Antibody Fv mutations against a Collinsella DUF7674 protein

The target is a DUF7674 domain-containing protein from unclassified Collinsella.

Target sequence: MTEHELNAILMDAFPELKEELTLYMEEDGDGMDTGCFLTHEDVLHPFIDQAFKDEDQQILKRVGAYVERLLNLNDEYAENVAIVGIVEWIALDRPPLASLIPFGPKAQAAISEYRAEGNAQ

Starting Fv, numbered sequentially along each chain: VH: DVQLQESGPSLVKPSQTLSLTCSVTGDSLEDYAWSWIRKFPGNRLEYMGYVAWDGVTFYNPSLKSRISITRDTSKNQYYLDLNSVTTEDTATYYCANGRSPYWGQGTLVTVSA VL: DIVLTQSPATLSVTPGNSVSLSCRASQSIYGVLHWYQQKSHESPRLLIKYQKALESGIPSRFSGSGSGTDFTLSINSVETEDFGMYFCQQYLVLPYTFGGGTKLEIK

All structures and binding outcomes here are computed predictions, and none is a measurement.

The first variant changes VL Tyr30 to Phe and is predicted to bind better. In CDR-L1, the tyrosine rests against target Glu76, Tyr77 and Asn80 and hydrogen-bonds to Glu76. Phenylalanine gives up the hydrogen bond but keeps the packing, which suggests that the hydroxyl does not repay the cost of taking it out of water. This variant becomes the running best.

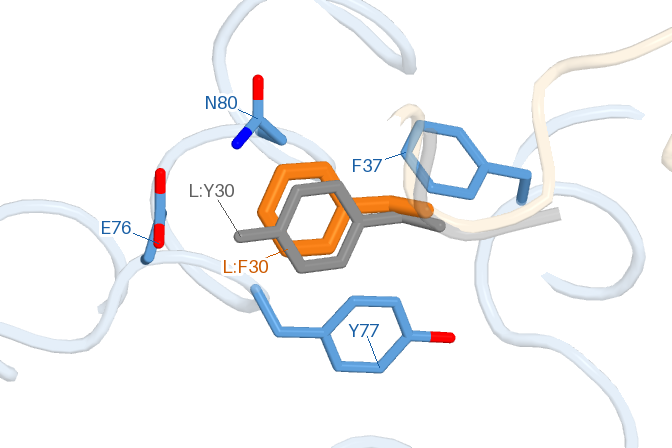
VL Tyr30 to Phe beside target Glu76, Tyr77 and Asn80, with the old side chain gray, the new one orange and target residues blue. Throughout, dashed lines are the polar contacts of just the one model drawn; the description keeps to bonds found in a majority of the models.

VH Arg99 to Phe is expected to hurt badly. This CDR-H3 arginine forms a salt bridge with target Glu88 and lies against Trp89. Phenylalanine instead meets target Glu88, Leu92 and Asp93, probably crowding the carboxylates without offering them a countercharge. VL Lys49 and Leu94 also lose their packing with target Leu38 and Tyr114, respectively. The arginine stays.

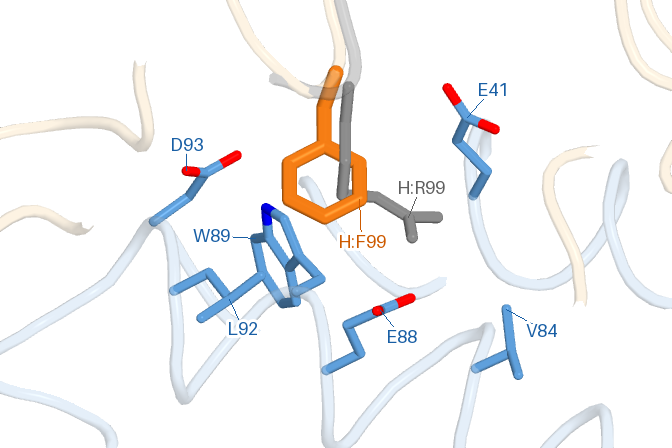
VH Arg99 to Phe among target Glu88, Trp89, Leu92 and Asp93.

A variant combining VH Asp31 to Asn, VH Ala33 to Asn, VH Val56 to Gln and VL Phe30 to Trp is predicted to bind far worse. In the running best, VH Asp31 touches target Arg94, VH Val56 meets target Arg115, and VL Phe30 covers the patch around target Tyr77. VH Ala33 sits against target Leu92 and uses its backbone to hydrogen-bond with that residue and Asp93. The mutated Fv cannot be placed reliably on the target, so its contacts are unknown and no single mutation can be blamed. None is kept.

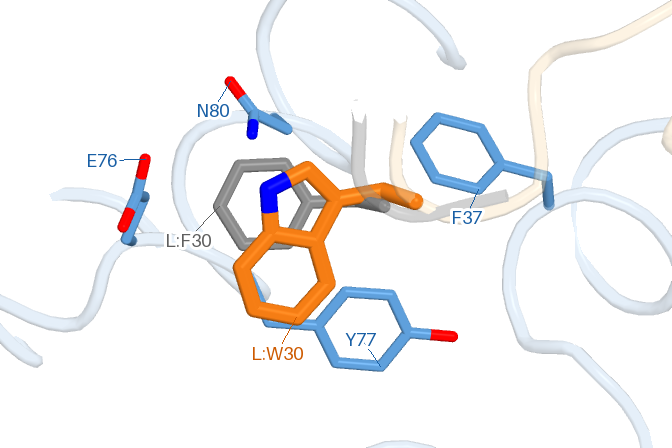
VL Phe30 to Trp, one of the combined mutations, near target Glu76, Tyr77 and Asn80.

Changing VH Thr57 to Ile in CDR-H2 is predicted to be deleterious. Threonine makes a main-chain hydrogen bond with the backbone of target Gly118, whereas isoleucine only grazes Gly118 and Gln121. VL Leu94 also parts from target Tyr114. Since isoleucine has the same backbone groups, its bulkier side chain may act by shifting the loop. Threonine is retained.

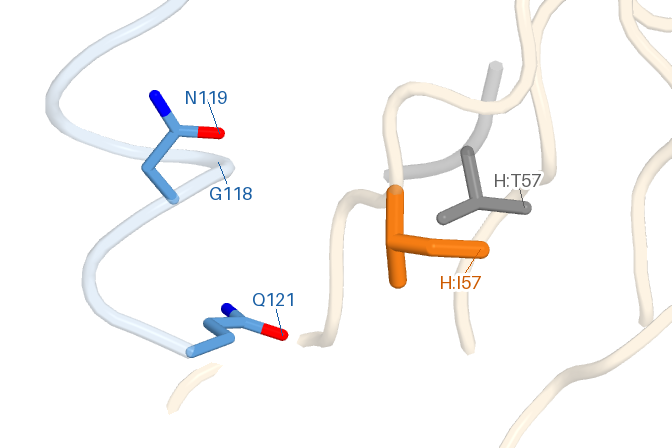
VH Thr57 to Ile next to target Gly118, Asn119 and Gln121.

VL Ala53 to Gly is expected to help. The alanine, in CDR-L2, lies against target Leu38, which glycine hardly reaches, and VL Leu92 loses its packing with target Val84. These reduced contacts do not explain the gain, although glycine may let the loop adopt a more comfortable backbone shape. The mutation joins the running best.

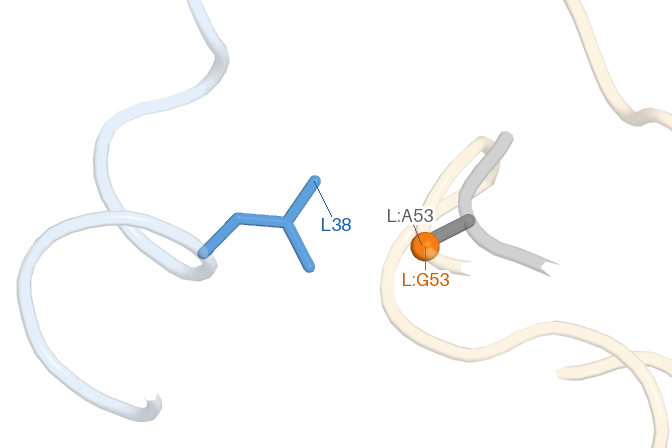
VL Ala53 to Gly beside target Leu38.

With VH Arg99 to Tyr, the Fv is predicted to bind far worse. In the current model, arginine forms salt bridges with target Glu88 and Asp93, hydrogen-bonds to the Val84 backbone, and packs with Trp89 and Asp93. Tyrosine preserves only the packing. As with phenylalanine, a neutral ring seems a poor substitute for a positive charge in this acidic site, and the variant is dropped.

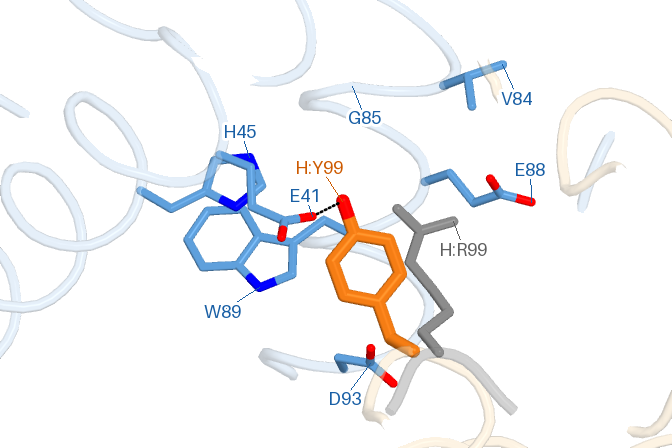
VH Arg99 to Tyr among target Val84, Glu88, Trp89 and Asp93.

Together, VH Tyr50 to Gly, VH Arg99 to His, VL Val32 to Pro and VL Tyr50 to Phe are predicted to be strongly deleterious. VH Gly50 gives up the tyrosine's packing with target Leu92 and its hydrogen bond to Tyr114. VH His99, shorter than arginine and mostly uncharged, replaces the salt bridges with a hydrogen bond to target Asp93. VL Pro32 keeps target Phe37 and adds Val84, while VL Phe50 holds its packing but loses the hydrogen bond to target Glu41.

Elsewhere, VH Phe58 gains contact with target Tyr114, VL Phe30 leaves target Asn80, and VL Lys52 loses its salt bridge to target Asp28. The earlier variants make the missing arginine a likely contributor, but its share cannot be separated. The running best is unchanged.

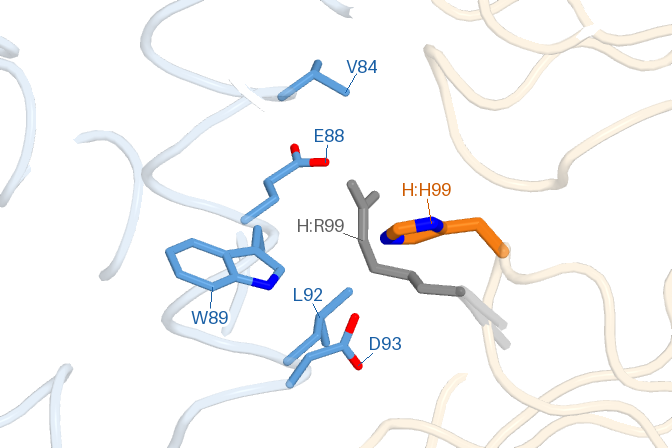
VH Arg99 to His, one of the combined mutations, with target Glu88, Trp89 and Asp93.

VH Phe58 to Tyr is predicted to be neutral. This CDR-H2 ring only brushes target Gly118, and with the hydroxyl added it brushes Glu117 as well. It gains no hydrogen bond and appears too peripheral for so small a change to matter. Phenylalanine remains in the running best.

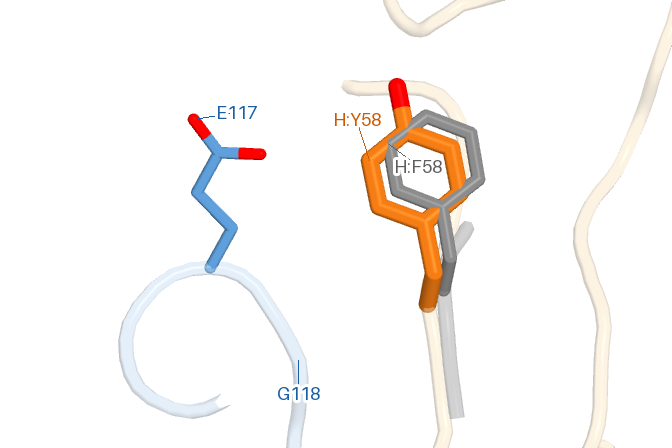
VH Phe58 to Tyr near target Glu117 and Gly118.

The variant carrying VH Asp54 to Ala, VH Val56 to Ser, VH Thr57 to Ser and VL Tyr50 to His is predicted to bind much worse. Target Arg115 loses both its salt bridge with VH Asp54 and its packing against VH Val56. VH Ser57 stays as marginal as the threonine in the current model, and VL His50 reproduces the tyrosine's contacts with target Phe37, Leu38 and Glu41. VH Trp53 also comes away from target Ala91 and Leu92, and VH Arg99 stops packing with target Asp93, though VL Lys52 picks up target Leu38. Release of target Arg115 is a plausible cause, but it is not tested alone. The set is discarded.

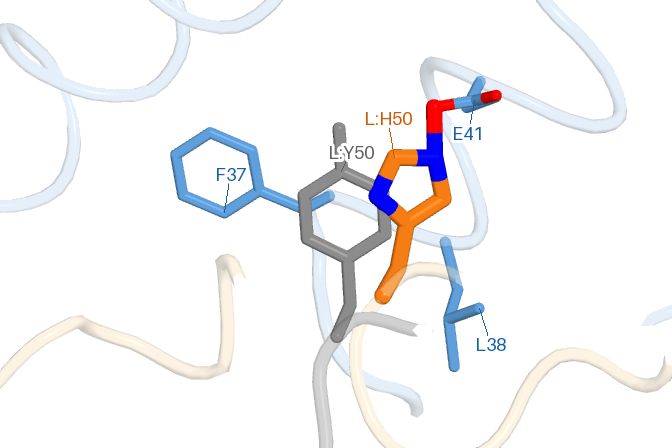
VL Tyr50 to His, one of the combined mutations, against target Phe37, Leu38 and Glu41.

In CDR-L3, VL Tyr91 to Gly is predicted to be beneficial. Despite its size, the tyrosine makes only glancing contact with target Val84, and glycine is similarly marginal to Val84 and Glu88. The clearer changes are on the other chain, where VH Thr57 gains hydrogen bonding to the target Gly118 backbone, while VH Trp53 loses its bond to the target Ala91 backbone and its packing with Leu92. Removing the ring may allow the Fv to settle differently. The glycine is carried forward.

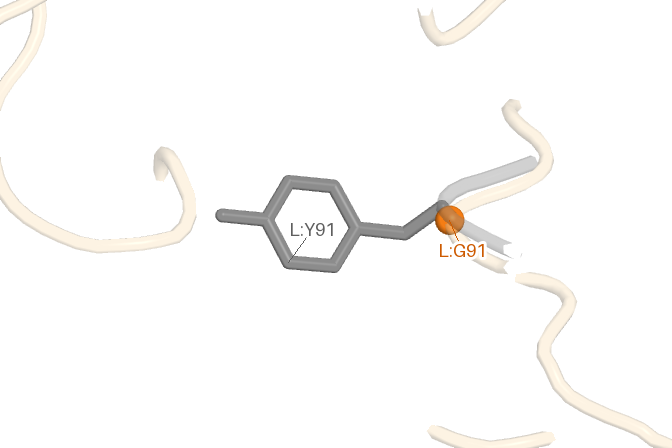
VL Tyr91 to Gly, with no target residue near enough to be drawn.

Trimming VH Tyr32 to Ala is expected to hurt. The CDR-H1 ring lies against target Asp93, whereas alanine scarcely reaches Leu92 or Asp93. VH Trp53 recovers its hydrogen bond to the target Ala91 backbone, but that apparently does not make up for the lost surface. The tyrosine stays.

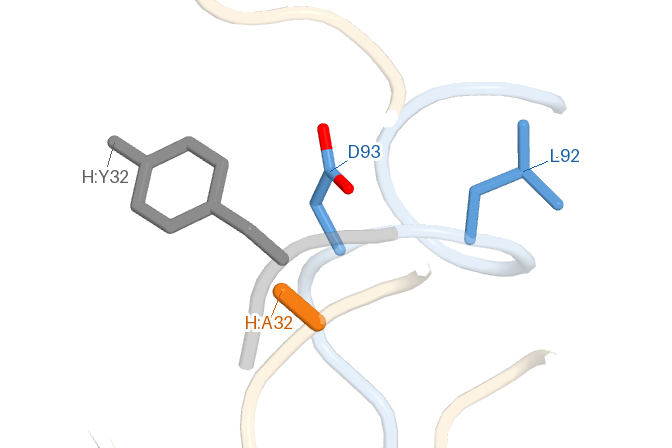
VH Tyr32 to Ala beside target Leu92 and Asp93.

VL Gly53 to Tyr gives a variant predicted to bind far worse. Locally, tyrosine does more than glycine, packing with target Leu38 and hydrogen-bonding to Asp30 and the Gly35 backbone. However, VL Tyr50 loses target Leu38, VH Arg99 loses target Trp89, and VH Thr57 loses its main-chain bond to target Gly118. Since glycine is also favored over alanine, bulk here probably disturbs the seating of the wider interface. Glycine is retained.

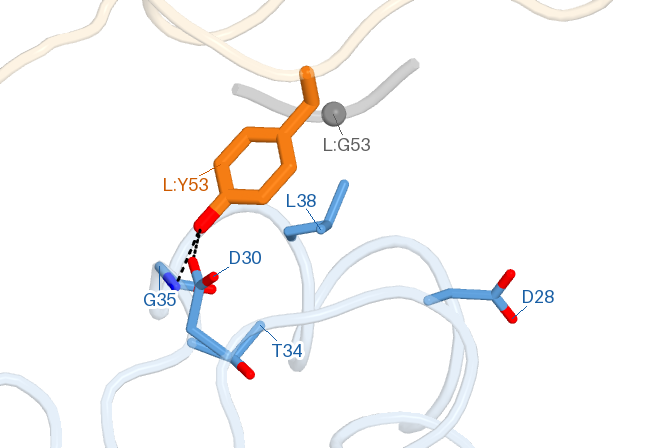
VL Gly53 to Tyr among target Asp30, Gly35 and Leu38.

Next door in CDR-L2, VL Lys52 to Pro is predicted to be deleterious. Lysine lies along target Asp30 and forms a salt bridge with it, while proline merely skims Leu38. The lost charge pair is the simplest explanation, though proline may also constrain the loop. The running best keeps lysine.

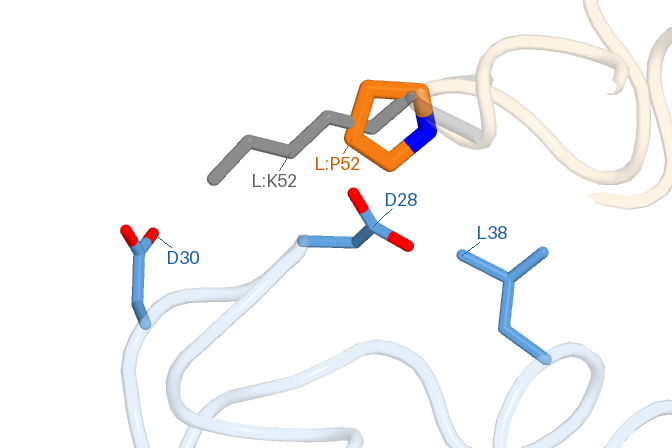
VL Lys52 to Pro near target Asp28, Asp30 and Leu38.

VL Leu94 to Tyr is expected to make little difference. This CDR-L3 position trades packing with target Tyr114 for packing with Glu88 and Leu92. VH Trp53 regains target Ala91 and Leu92, and VL Lys52 reaches target Asp28, but VH Thr57 loses a hydrogen bond to target Gly118. The gains and losses seem to cancel, and leucine stays.

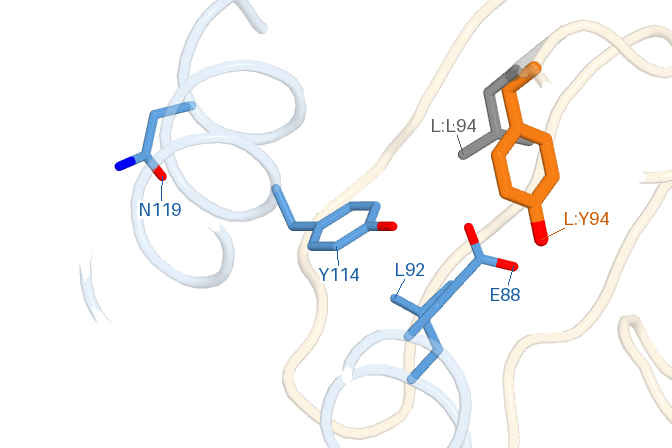
VL Leu94 to Tyr with target Glu88, Leu92 and Tyr114.

Changing VL Tyr96 to His, also in CDR-L3, is predicted to be neutral. The tyrosine hydrogen-bonds to target Glu88, and the shorter histidine finds no lasting partner. VL Leu94 loses target Tyr114, while VH Trp53 returns to target Ala91 and Leu92. Either the tyrosine's bond is worth little or the rearrangement offsets its loss. The mutation is not adopted.

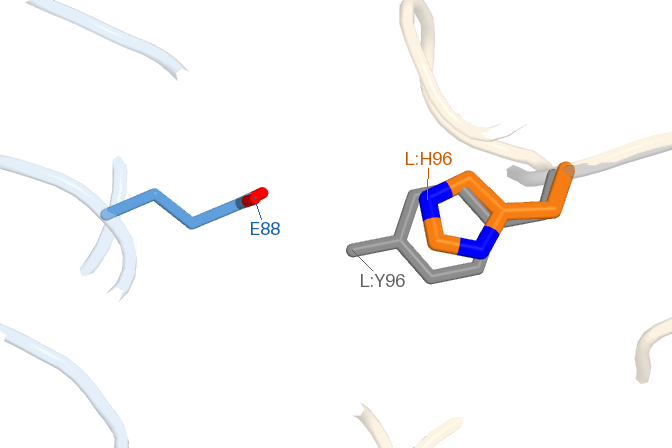
VL Tyr96 to His beside target Glu88.

A variant with VH Trp53 to His, VH Phe58 to Tyr, VH Gly98 to Ala and VH Pro101 to Arg is predicted to bind better. In the running best, VH Trp53, Gly98 and Pro101 have no persistent contact with the target. Now VH His53 rests on target Pro95, VH Ala98 meets target Leu92, and VH Arg101 forms a salt bridge from CDR-H3 to target Glu41. The ring at VH position 58 moves from target Asn119 to Gly118.

VH Tyr50 also gains a hydrogen bond to target Tyr114, and VH Arg99 gains packing with target Leu92, while VH Ala33 and Thr57 lose hydrogen bonds to target Asp93 and Gly118, respectively. Added positive charge and nonpolar packing plausibly suit this surface, but the credit belongs to the set, since only the tyrosine substitution is tested alone and it is predicted to be neutral in an earlier background. All four mutations are kept.

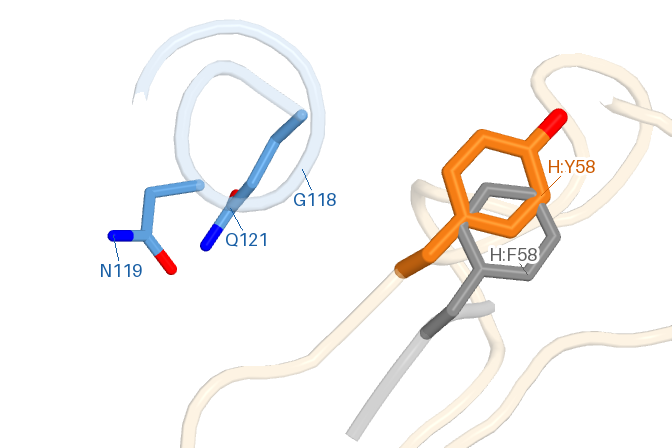
VH Phe58 to Tyr, one of the combined mutations, near target Gly118, Asn119 and Gln121.

This last variant is the overall best and is predicted to bind far better than the starting Fv, with a confidently modeled interface. It carries VL Phe30, Gly53 and Gly91, together with VH His53, Tyr58, Ala98 and Arg101.

Final Fv: VH: DVQLQESGPSLVKPSQTLSLTCSVTGDSLEDYAWSWIRKFPGNRLEYMGYVAHDGVTYYNPSLKSRISITRDTSKNQYYLDLNSVTTEDTATYYCANARSRYWGQGTLVTVSA VL: DIVLTQSPATLSVTPGNSVSLSCRASQSIFGVLHWYQQKSHESPRLLIKYQKGLESGIPSRFSGSGSGTDFTLSINSVETEDFGMYFCQQGLVLPYTFGGGTKLEIK

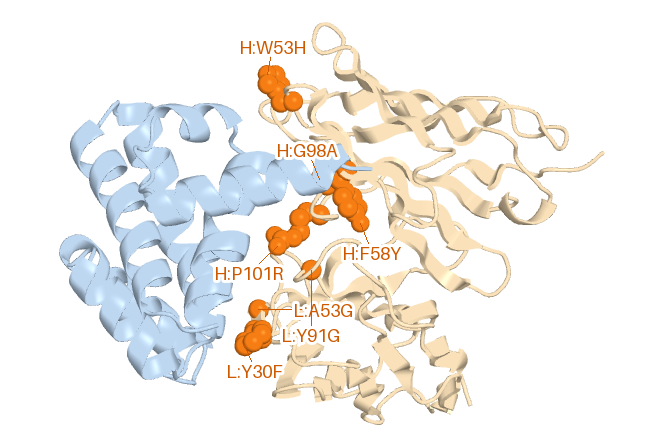
The final complex, with the target pale blue, the Fv pale orange and side chains that differ from the start as orange spheres.

The predictions favor a binder that answers this target's acidic residues with positive charge. The clearest case is VH Arg99, which in the final model pairs with target Glu41 and Asp93 and lies against Trp89 and Leu92. Every variant replacing it is predicted to bind far worse. VL Lys52 pairs with target Asp28 and Asp30, VL Lys49 with target Glu41 and Asp42, and VH Arg101 with target Glu41, although the last two binder positions are never tested alone. At target Arg115 the polarity reverses, and acidic VH Asp54 with nonpolar VH Val56 looks preferable, on the evidence of combined mutations only.

Around these charges, the models favor rings that cover target surface: VH Tyr32 on target Asp93, VH Tyr50 on target Leu92, VL Tyr50 on target Phe37 and Leu38, and VL Phe30, which needs no hydroxyl, on target Glu76 and Tyr77. Small VH Ala33 and Ala98 fit against target Leu92. Glycine is preferred at VL positions 53 and 91, while VH position 58 and VL positions 94 and 96 tolerate the substitutions tried.

The predictions argue against neutral rings at VH position 99, alanine at VH position 32, isoleucine at VH position 57, proline at VL position 52 and bulk at VL position 53, where new local contacts appear to come at the expense of the wider interface.